Interviewer: The target is a bacterial acyl carrier protein: MKQKFIERFRESLQLEDRDIHMDDEFREYEEWDSLAYLSLIAMLDEDYDLRLEEAEFRELRTVGQVYGAATGA

The starting nanobody, numbered sequentially along its chain, is: QVQLQESGGGLVQAGGSLRLSCAASGITISDAYPAWYRQTPGKQRERIAIIRRDGSARYVDSVKGRFTISRDDAKNTMYLQMNSLIPEDTAVYYCNLMDVGPDGVEFFWGRGTQVTVSS

A model of the two together, with the target as the first chain:
Amino acid sequence: MKQKFIERFRESLQLEDRDIHMDDEFREYEEWDSLAYLSLIAMLDEDYDLRLEEAEFRELRTVGQVYGAATGA
Amino acid sequence: QVQLQESGGGLVQAGGSLRLSCAASGITISDAYPAWYRQTPGKQRERIAIIRRDGSARYVDSVKGRFTISRDDAKNTMYLQMNSLIPEDTAVYYCNLMDVGPDGVEFFWGRGTQVTVSS
Repeated sequence: MKQKFIERFRESLQLEDRDIHMDDEFREYEEWDSLAYLSLIAMLDEDYDLRLEEAEFRELRTVGQVYGAATGA
Repeated sequence: QVQLQESGGGLVQAGGSLRLSCAASGITISDAYPAWYRQTPGKQRERIAIIRRDGSARYVDSVKGRFTISRDDAKNTMYLQMNSLIPEDTAVYYCNLMDVGPDGVEFFWGRGTQVTVSS
């Protein structure tokens, strides 16, 4: 479910009422830091049963790629 | 070319068991994330089981305790053992490999195999 993913993603990165687009490169968000990384990894594990290794997570650049990995969409 | 081929589907009575197989070529399953999906008519395809990088398996609640995902790296094949089947398990089952590499994420899908559980 794309809307639920966007909600969880927003919570993980502590993003306010900004628009989140699938083509966004999330590391370019002003909120991005090491805590954001750890939070996103935890969200993928807890909500989507997916535990990526660090090297694999580095290959994900956009919100849409994280969504695809999480859901298979 | 990556190809995934499911087998083992069919008609089974409620309470019965089936074992689905998915043979892969053109990709090594130990380098990817093996998963099984299913789809009923008019509904979105859902991921029901996945093997994580460390070999642990996770399941959606509706199949937990009844289904087991596994793989045989030597045969480059993944499996879904389906026990205690109920009519609600009737669906087309798809194997899937997610590959994470320099170009991001790629998904490879099988053609699907029908499982029908009669009451």

Designer: All structures and binding effects here come from computation, not measurement.

Interviewer: Would you expect Asp54Leu, Gly101Arg and Gly104His to help the binder engage the target?

Designer: In the binder's CDR2, Asp54 forms a salt bridge with target Arg51. Both CDR3 glycines graze target Glu59, and Gly104 also grazes Gln65. Together the substitutions should greatly hinder engagement. No reliable pose emerges, so the cause could be the lost charge pair, a crowded loop or both.

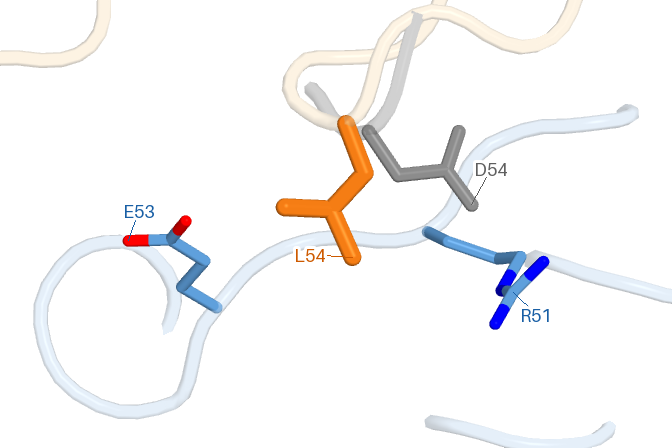
Asp54Leu overlaid on the earlier pose near target Arg51 and Glu53, with the old side chain gray, the new one orange and target residues blue. Only one of the repeated predictions is pictured each time, with dashes for its possible hydrogen bonds; the description keeps to bonds found in a majority of the models.

Interviewer: Does Gly101Asp alone outperform the starting design?

Designer: Gly101 only brushes target Glu59. The mutant is predicted to underperform badly, with no dependable pose. Aspartate might repel that glutamate, or the loop may need glycine's flexibility.

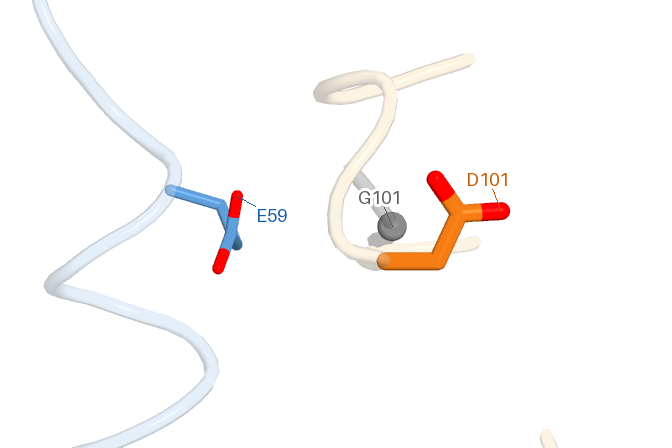
Gly101Asp beside target Glu59.

Interviewer: How do Tyr33Val and Asp54Glu change binding?

Designer: Tyr33, in CDR1, rests against target Leu50, Leu52 and Glu56 and hydrogen-bonds to Glu56, while Asp54 pairs with Arg51. The substitutions sharply erode predicted binding, leaving the pose uncertain. Valine lacks tyrosine's reach and hydroxyl, though the longer acid could also be responsible.

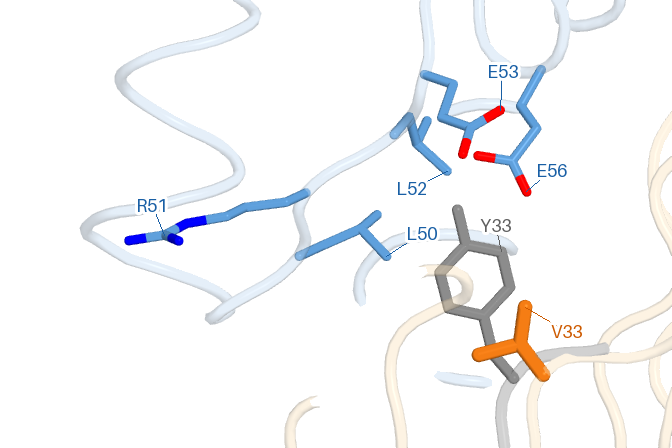
Tyr33Val with target Leu50, Leu52 and Glu56.

Interviewer: Describe how Pro102Ser binds compared with the starting design.

Designer: Pro102, in CDR3, makes only glancing contact with target Glu59. The mutant is expected to bind much more weakly and has no convincing pose. So little contact cannot explain that; perhaps proline holds the loop in shape.

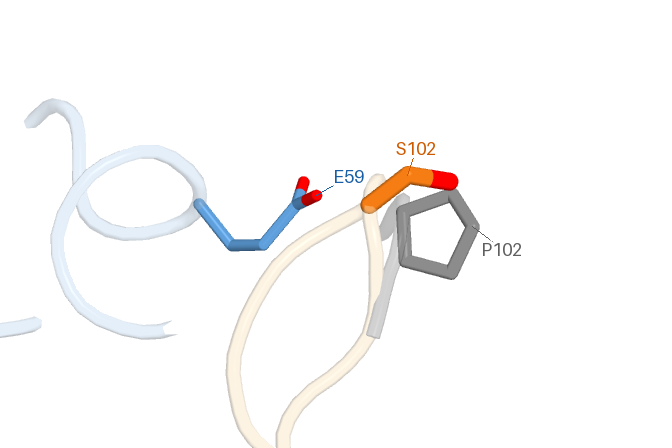
Pro102Ser overlaid on the earlier pose near target Glu59.

Interviewer: What do Arg52Gln and Met98Phe do to recognition?

Designer: Arg52, in CDR2, forms a salt bridge with target Asp45 but lies against the similarly charged Arg51. Met98, in CDR3, contacts target Leu50 and Ala69. Predicted recognition suffers greatly, and no pose is trustworthy. A rigid ring may fit poorly where methionine bends, but the two effects cannot be separated.

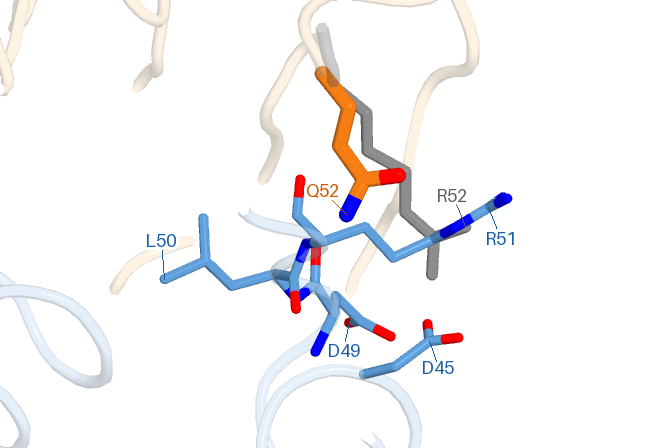
Arg52Gln overlaid on the earlier pose near target Asp45 and Arg51.

Interviewer: Is binding lost with Phe107Asn?

Designer: Phe107, in CDR3, lies over target Gly68 and Gly72. No, a large gain is predicted, making this the best design so far. Asn107 keeps the Gly72 contact and hydrogen-bonds to Gly68's backbone. Glycines leave backbone accessible, which probably suits a small polar partner. In the binder's framework, Tyr37 now reaches target Thr71 and Gln44 reaches Met1, although Asp54 loses its salt bridge.

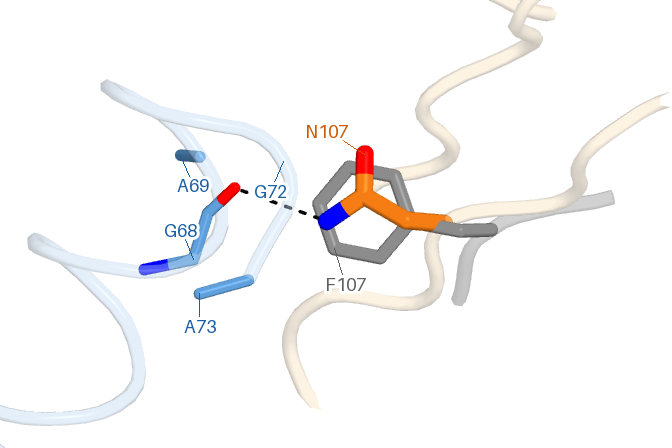
Phe107Asn with target Gly68 and Gly72.

Interviewer: With Asn107 in place, should Tyr33Phe, Ile50Ser and Arg58Thr help engagement?

Designer: Tyr33 hydrogen-bonds to target Glu56. In CDR2, Ile50 and Arg58 both touch target Asp49, Arg58 through a salt bridge. No, they should hinder it severely, and the pose becomes unreliable. Removing a hydroxyl, a nonpolar contact and a charge together may strip away too much.

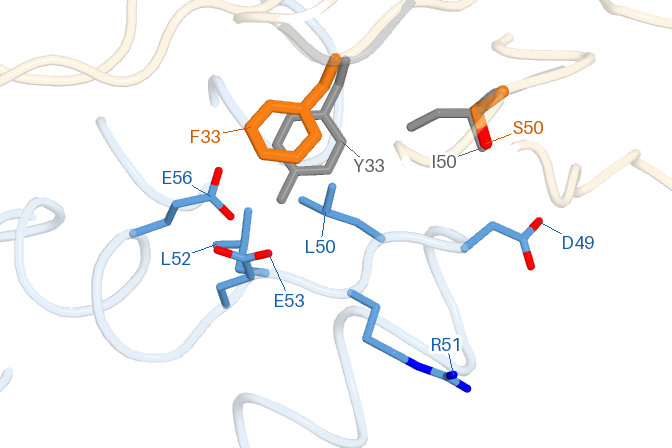
Tyr33Phe and Ile50Ser overlaid on the earlier pose near target Asp49, Leu50, Leu52 and Glu56.

Interviewer: Does the mutant with Ile50Met and Asn107Tyr outperform the best design so far?

Designer: Ile50 touches target Asp49, and Asn107 bonds to Gly68's backbone. It is predicted to underperform by far, without a credible pose. Restoring a ring at 107 plausibly sacrifices that bond, though methionine may contribute.

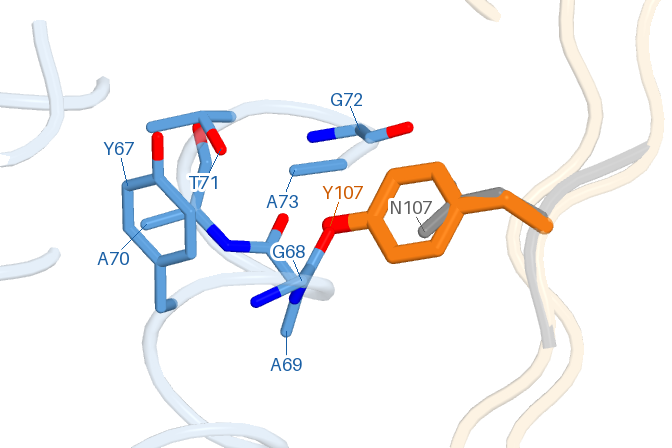
Asn107Tyr overlaid on the earlier pose near target Gly68 and Gly72.

Interviewer: How do Arg58Ser, Val100Ile and Gly101Asp change binding?

Designer: Arg58 pairs with target Asp49. In CDR3, Val100 sits against Glu56 and Glu59, and Gly101 skims Glu59. Computed binding erodes substantially. Ser58 hydrogen-bonds to Asp49 and Ile100 reaches Leu60, which binder Val105 stops touching. Asp101 still hardly contacts the target, but it is a likely culprit, given its earlier effect alone.

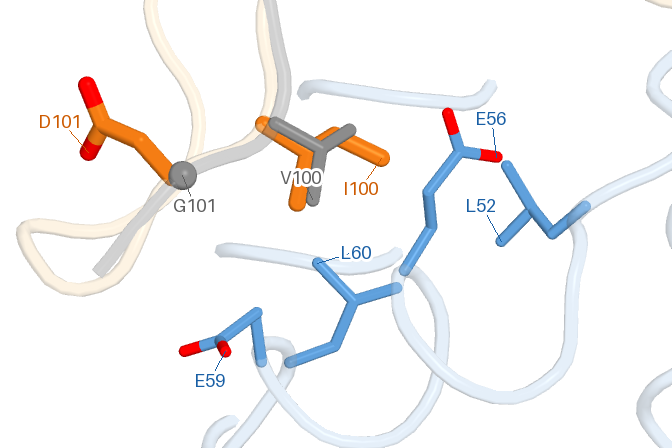
Val100Ile and Gly101Asp with target Glu56, Glu59 and Leu60.

Interviewer: How does a mutant carrying Val100Pro and Asn107Phe compare?

Designer: Val100 contacts target Glu56 and Glu59, while Asn107 bonds to Gly68. It is expected to bind far more weakly than the best design so far, with its placement unresolved. Phenylalanine undoes the earlier favorable substitution, and proline may also distort CDR3.

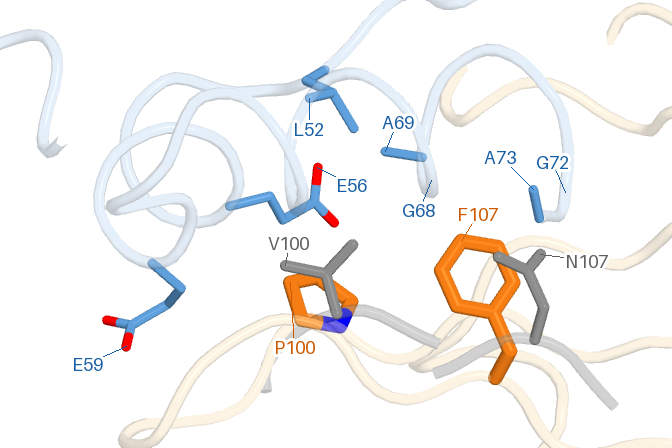
Asn107Phe and Val100Pro with target Glu56, Glu59, Gly68 and Gly72.

Interviewer: Help me understand how Arg58Ser alone affects recognition.

Designer: Arg58 forms a salt bridge with target Asp49, close to Arg51. Predicted recognition suffers. Ser58 still touches Asp49 and hydrogen-bonds to it, but in this setting a neutral bond apparently does not replace the charge pair.

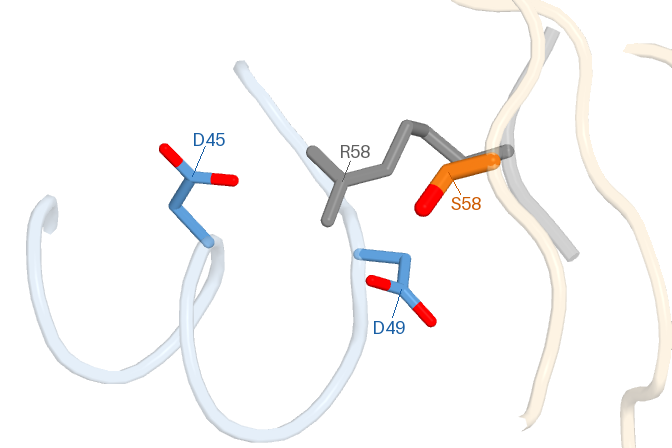
Arg58Ser with target Asp45 and Asp49.

Interviewer: Is binding lost with Asp99Arg and Val100Ile?

Designer: Asp99, in CDR3, has no lasting target contact, while Val100 meets Glu56 and Glu59. No, predicted binding improves, and both carry forward. Ile100 adds target Leu52 and Leu60, while Arg99 makes no stable contact. Binder Arg52 gains a bond to Asp49's backbone, although Arg47 loses one to Ala69 and Val105 leaves Leu60. Fuller nonpolar packing could explain the gain, as could a more positive charge near this acidic surface.

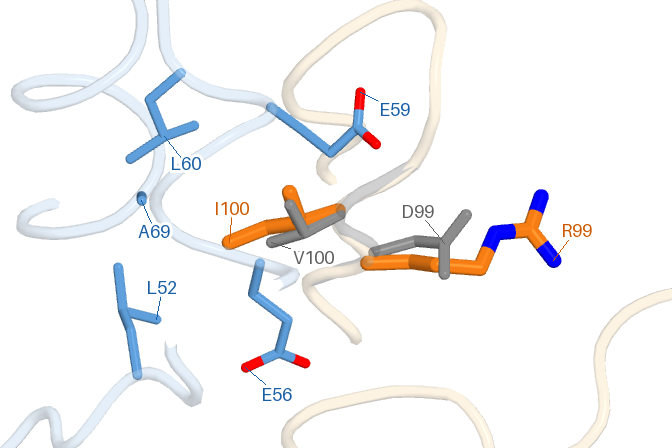
Val100Ile and Asp99Arg with target Leu52, Glu56, Glu59 and Leu60.

Interviewer: Would you expect Gly101Trp to help this updated binder?

Designer: Gly101 still just brushes target Glu59. No, it should hinder engagement greatly. Tryptophan adds no real contact, and binder Arg52 loses its bond to Asp49's backbone. Since both an acid and a neutral ring fare poorly here, the loop probably needs glycine's size or flexibility.

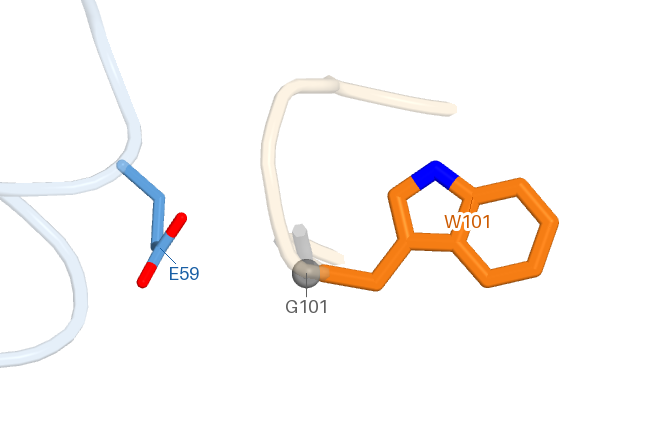
Gly101Trp beside target Glu59.

Interviewer: Do Ile50Lys and Val105Asn together outperform the best design so far?

Designer: Ile50 now grazes target Asp49 and Leu50, while Val105, in CDR3, rests on Gln65 and Ala69. The mutant is predicted to underperform heavily. Lys50 bonds to the backbone of target Tyr48 and Asp49, and Asn105 to that of Gln65. However, binder Tyr33 loses Leu52, Tyr37 loses Thr71 and Gln44 loses its bond to Met1. The new bonds seem not to repay the lost packing.

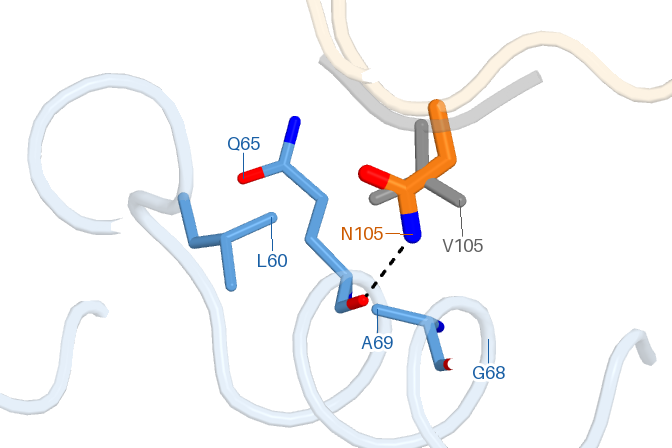
Val105Asn with target Gln65 and Ala69.

Interviewer: How do Arg52Asn, Arg53Lys and Arg58Ser change binding?

Designer: All three are in CDR2. Arg52 pairs with target Asp45 and Asp49 but lies against Arg51. Arg53 touches Glu53 and pairs with Glu56, and Arg58 pairs with Asp49. The substitutions boost predicted binding, and all are kept. Asn52 bonds to the backbone of Asp49 and Arg51, Lys53 keeps the Glu56 bridge, and Ser58 touches Asp49. Target Arg51 regains its salt bridge with binder Asp54 and hydrogen-bonds to Ser56. Less positive charge around Arg51 may be what helps. Arg58Ser alone was unfavorable, so its partners either outweigh it or change its effect.

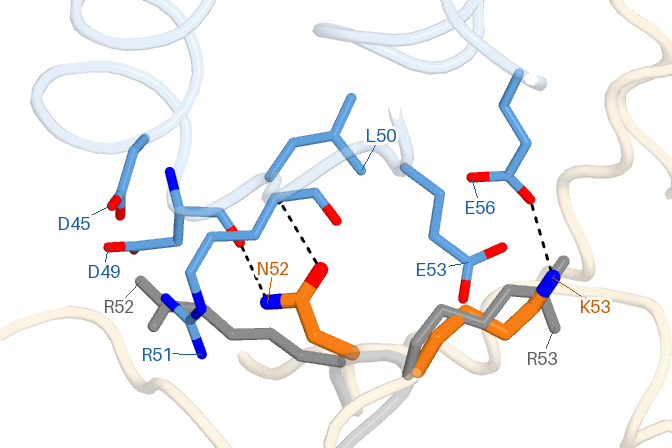
Arg52Asn and Arg53Lys with target Asp45, Asp49, Arg51 and Glu56.

Interviewer: Describe how a mutant with Gly101Glu and Gly104Tyr binds.

Designer: Both glycines skim target Glu59, and Gly104 also skims Gln65. It is expected to bind much more weakly than the best design so far. Binder Asp103 gains a backbone hydrogen bond with Gln65, but neither new side chain makes substantial contact. Again, CDR3 may depend on glycine for its shape.

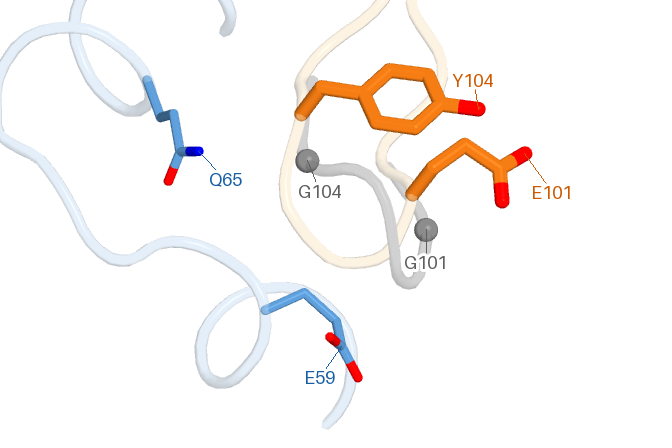
Gly104Tyr and Gly101Glu with target Glu59 and Gln65.

Interviewer: Which design is best overall?

Designer: The one with Arg52Asn, Arg53Lys, Arg58Ser, Asp99Arg, Val100Ile and Phe107Asn. It is predicted to bind far better than the start, with a confidently modelled interface: QVQLQESGGGLVQAGGSLRLSCAASGITISDAYPAWYRQTPGKQRERIAIINKDGSASYVDSVKGRFTISRDDAKNTMYLQMNSLIPEDTAVYYCNLMRIGPDGVENFWGRGTQVTVSS

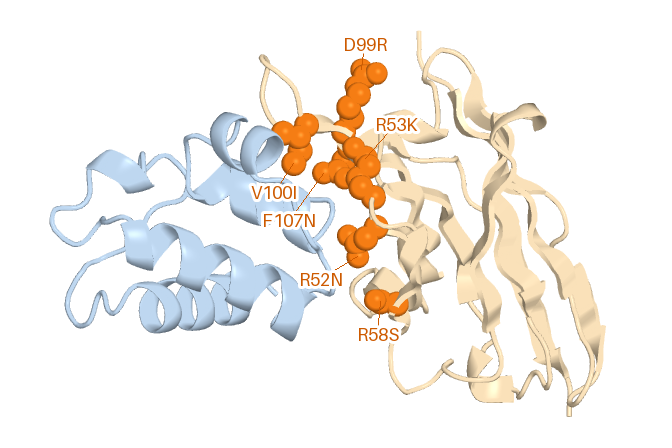
The final complex, with the target pale blue, the binder pale orange and the substituted side chains as orange spheres.

Interviewer: What does this target want from a binder?

Designer: The predictions most clearly favor a small polar side chain at binder position 107, bonding to the backbone of target Gly68. Nearby, framework Tyr37 and Arg47 also bond to target backbone. The favored design covers target Leu50, Leu52, Leu60 and Ala69 with Tyr33 and the nonpolar Met98, Ile100 and Val105. It meets target Glu56 with Tyr33's hydroxyl and Lys53's charge, and surrounds target Arg51 with neutral or acidic partners: Asn52, Asp54 and Ser56. Much of that rests on combined substitutions, so individual roles remain inferences.

The predictions argue against a ring at 107, trading nonpolar packing for extra hydrogen bonds, or shortening Arg58 to serine on its own. They also favor keeping Gly101 and Pro102, which seem to matter to the loop despite scarcely touching the target.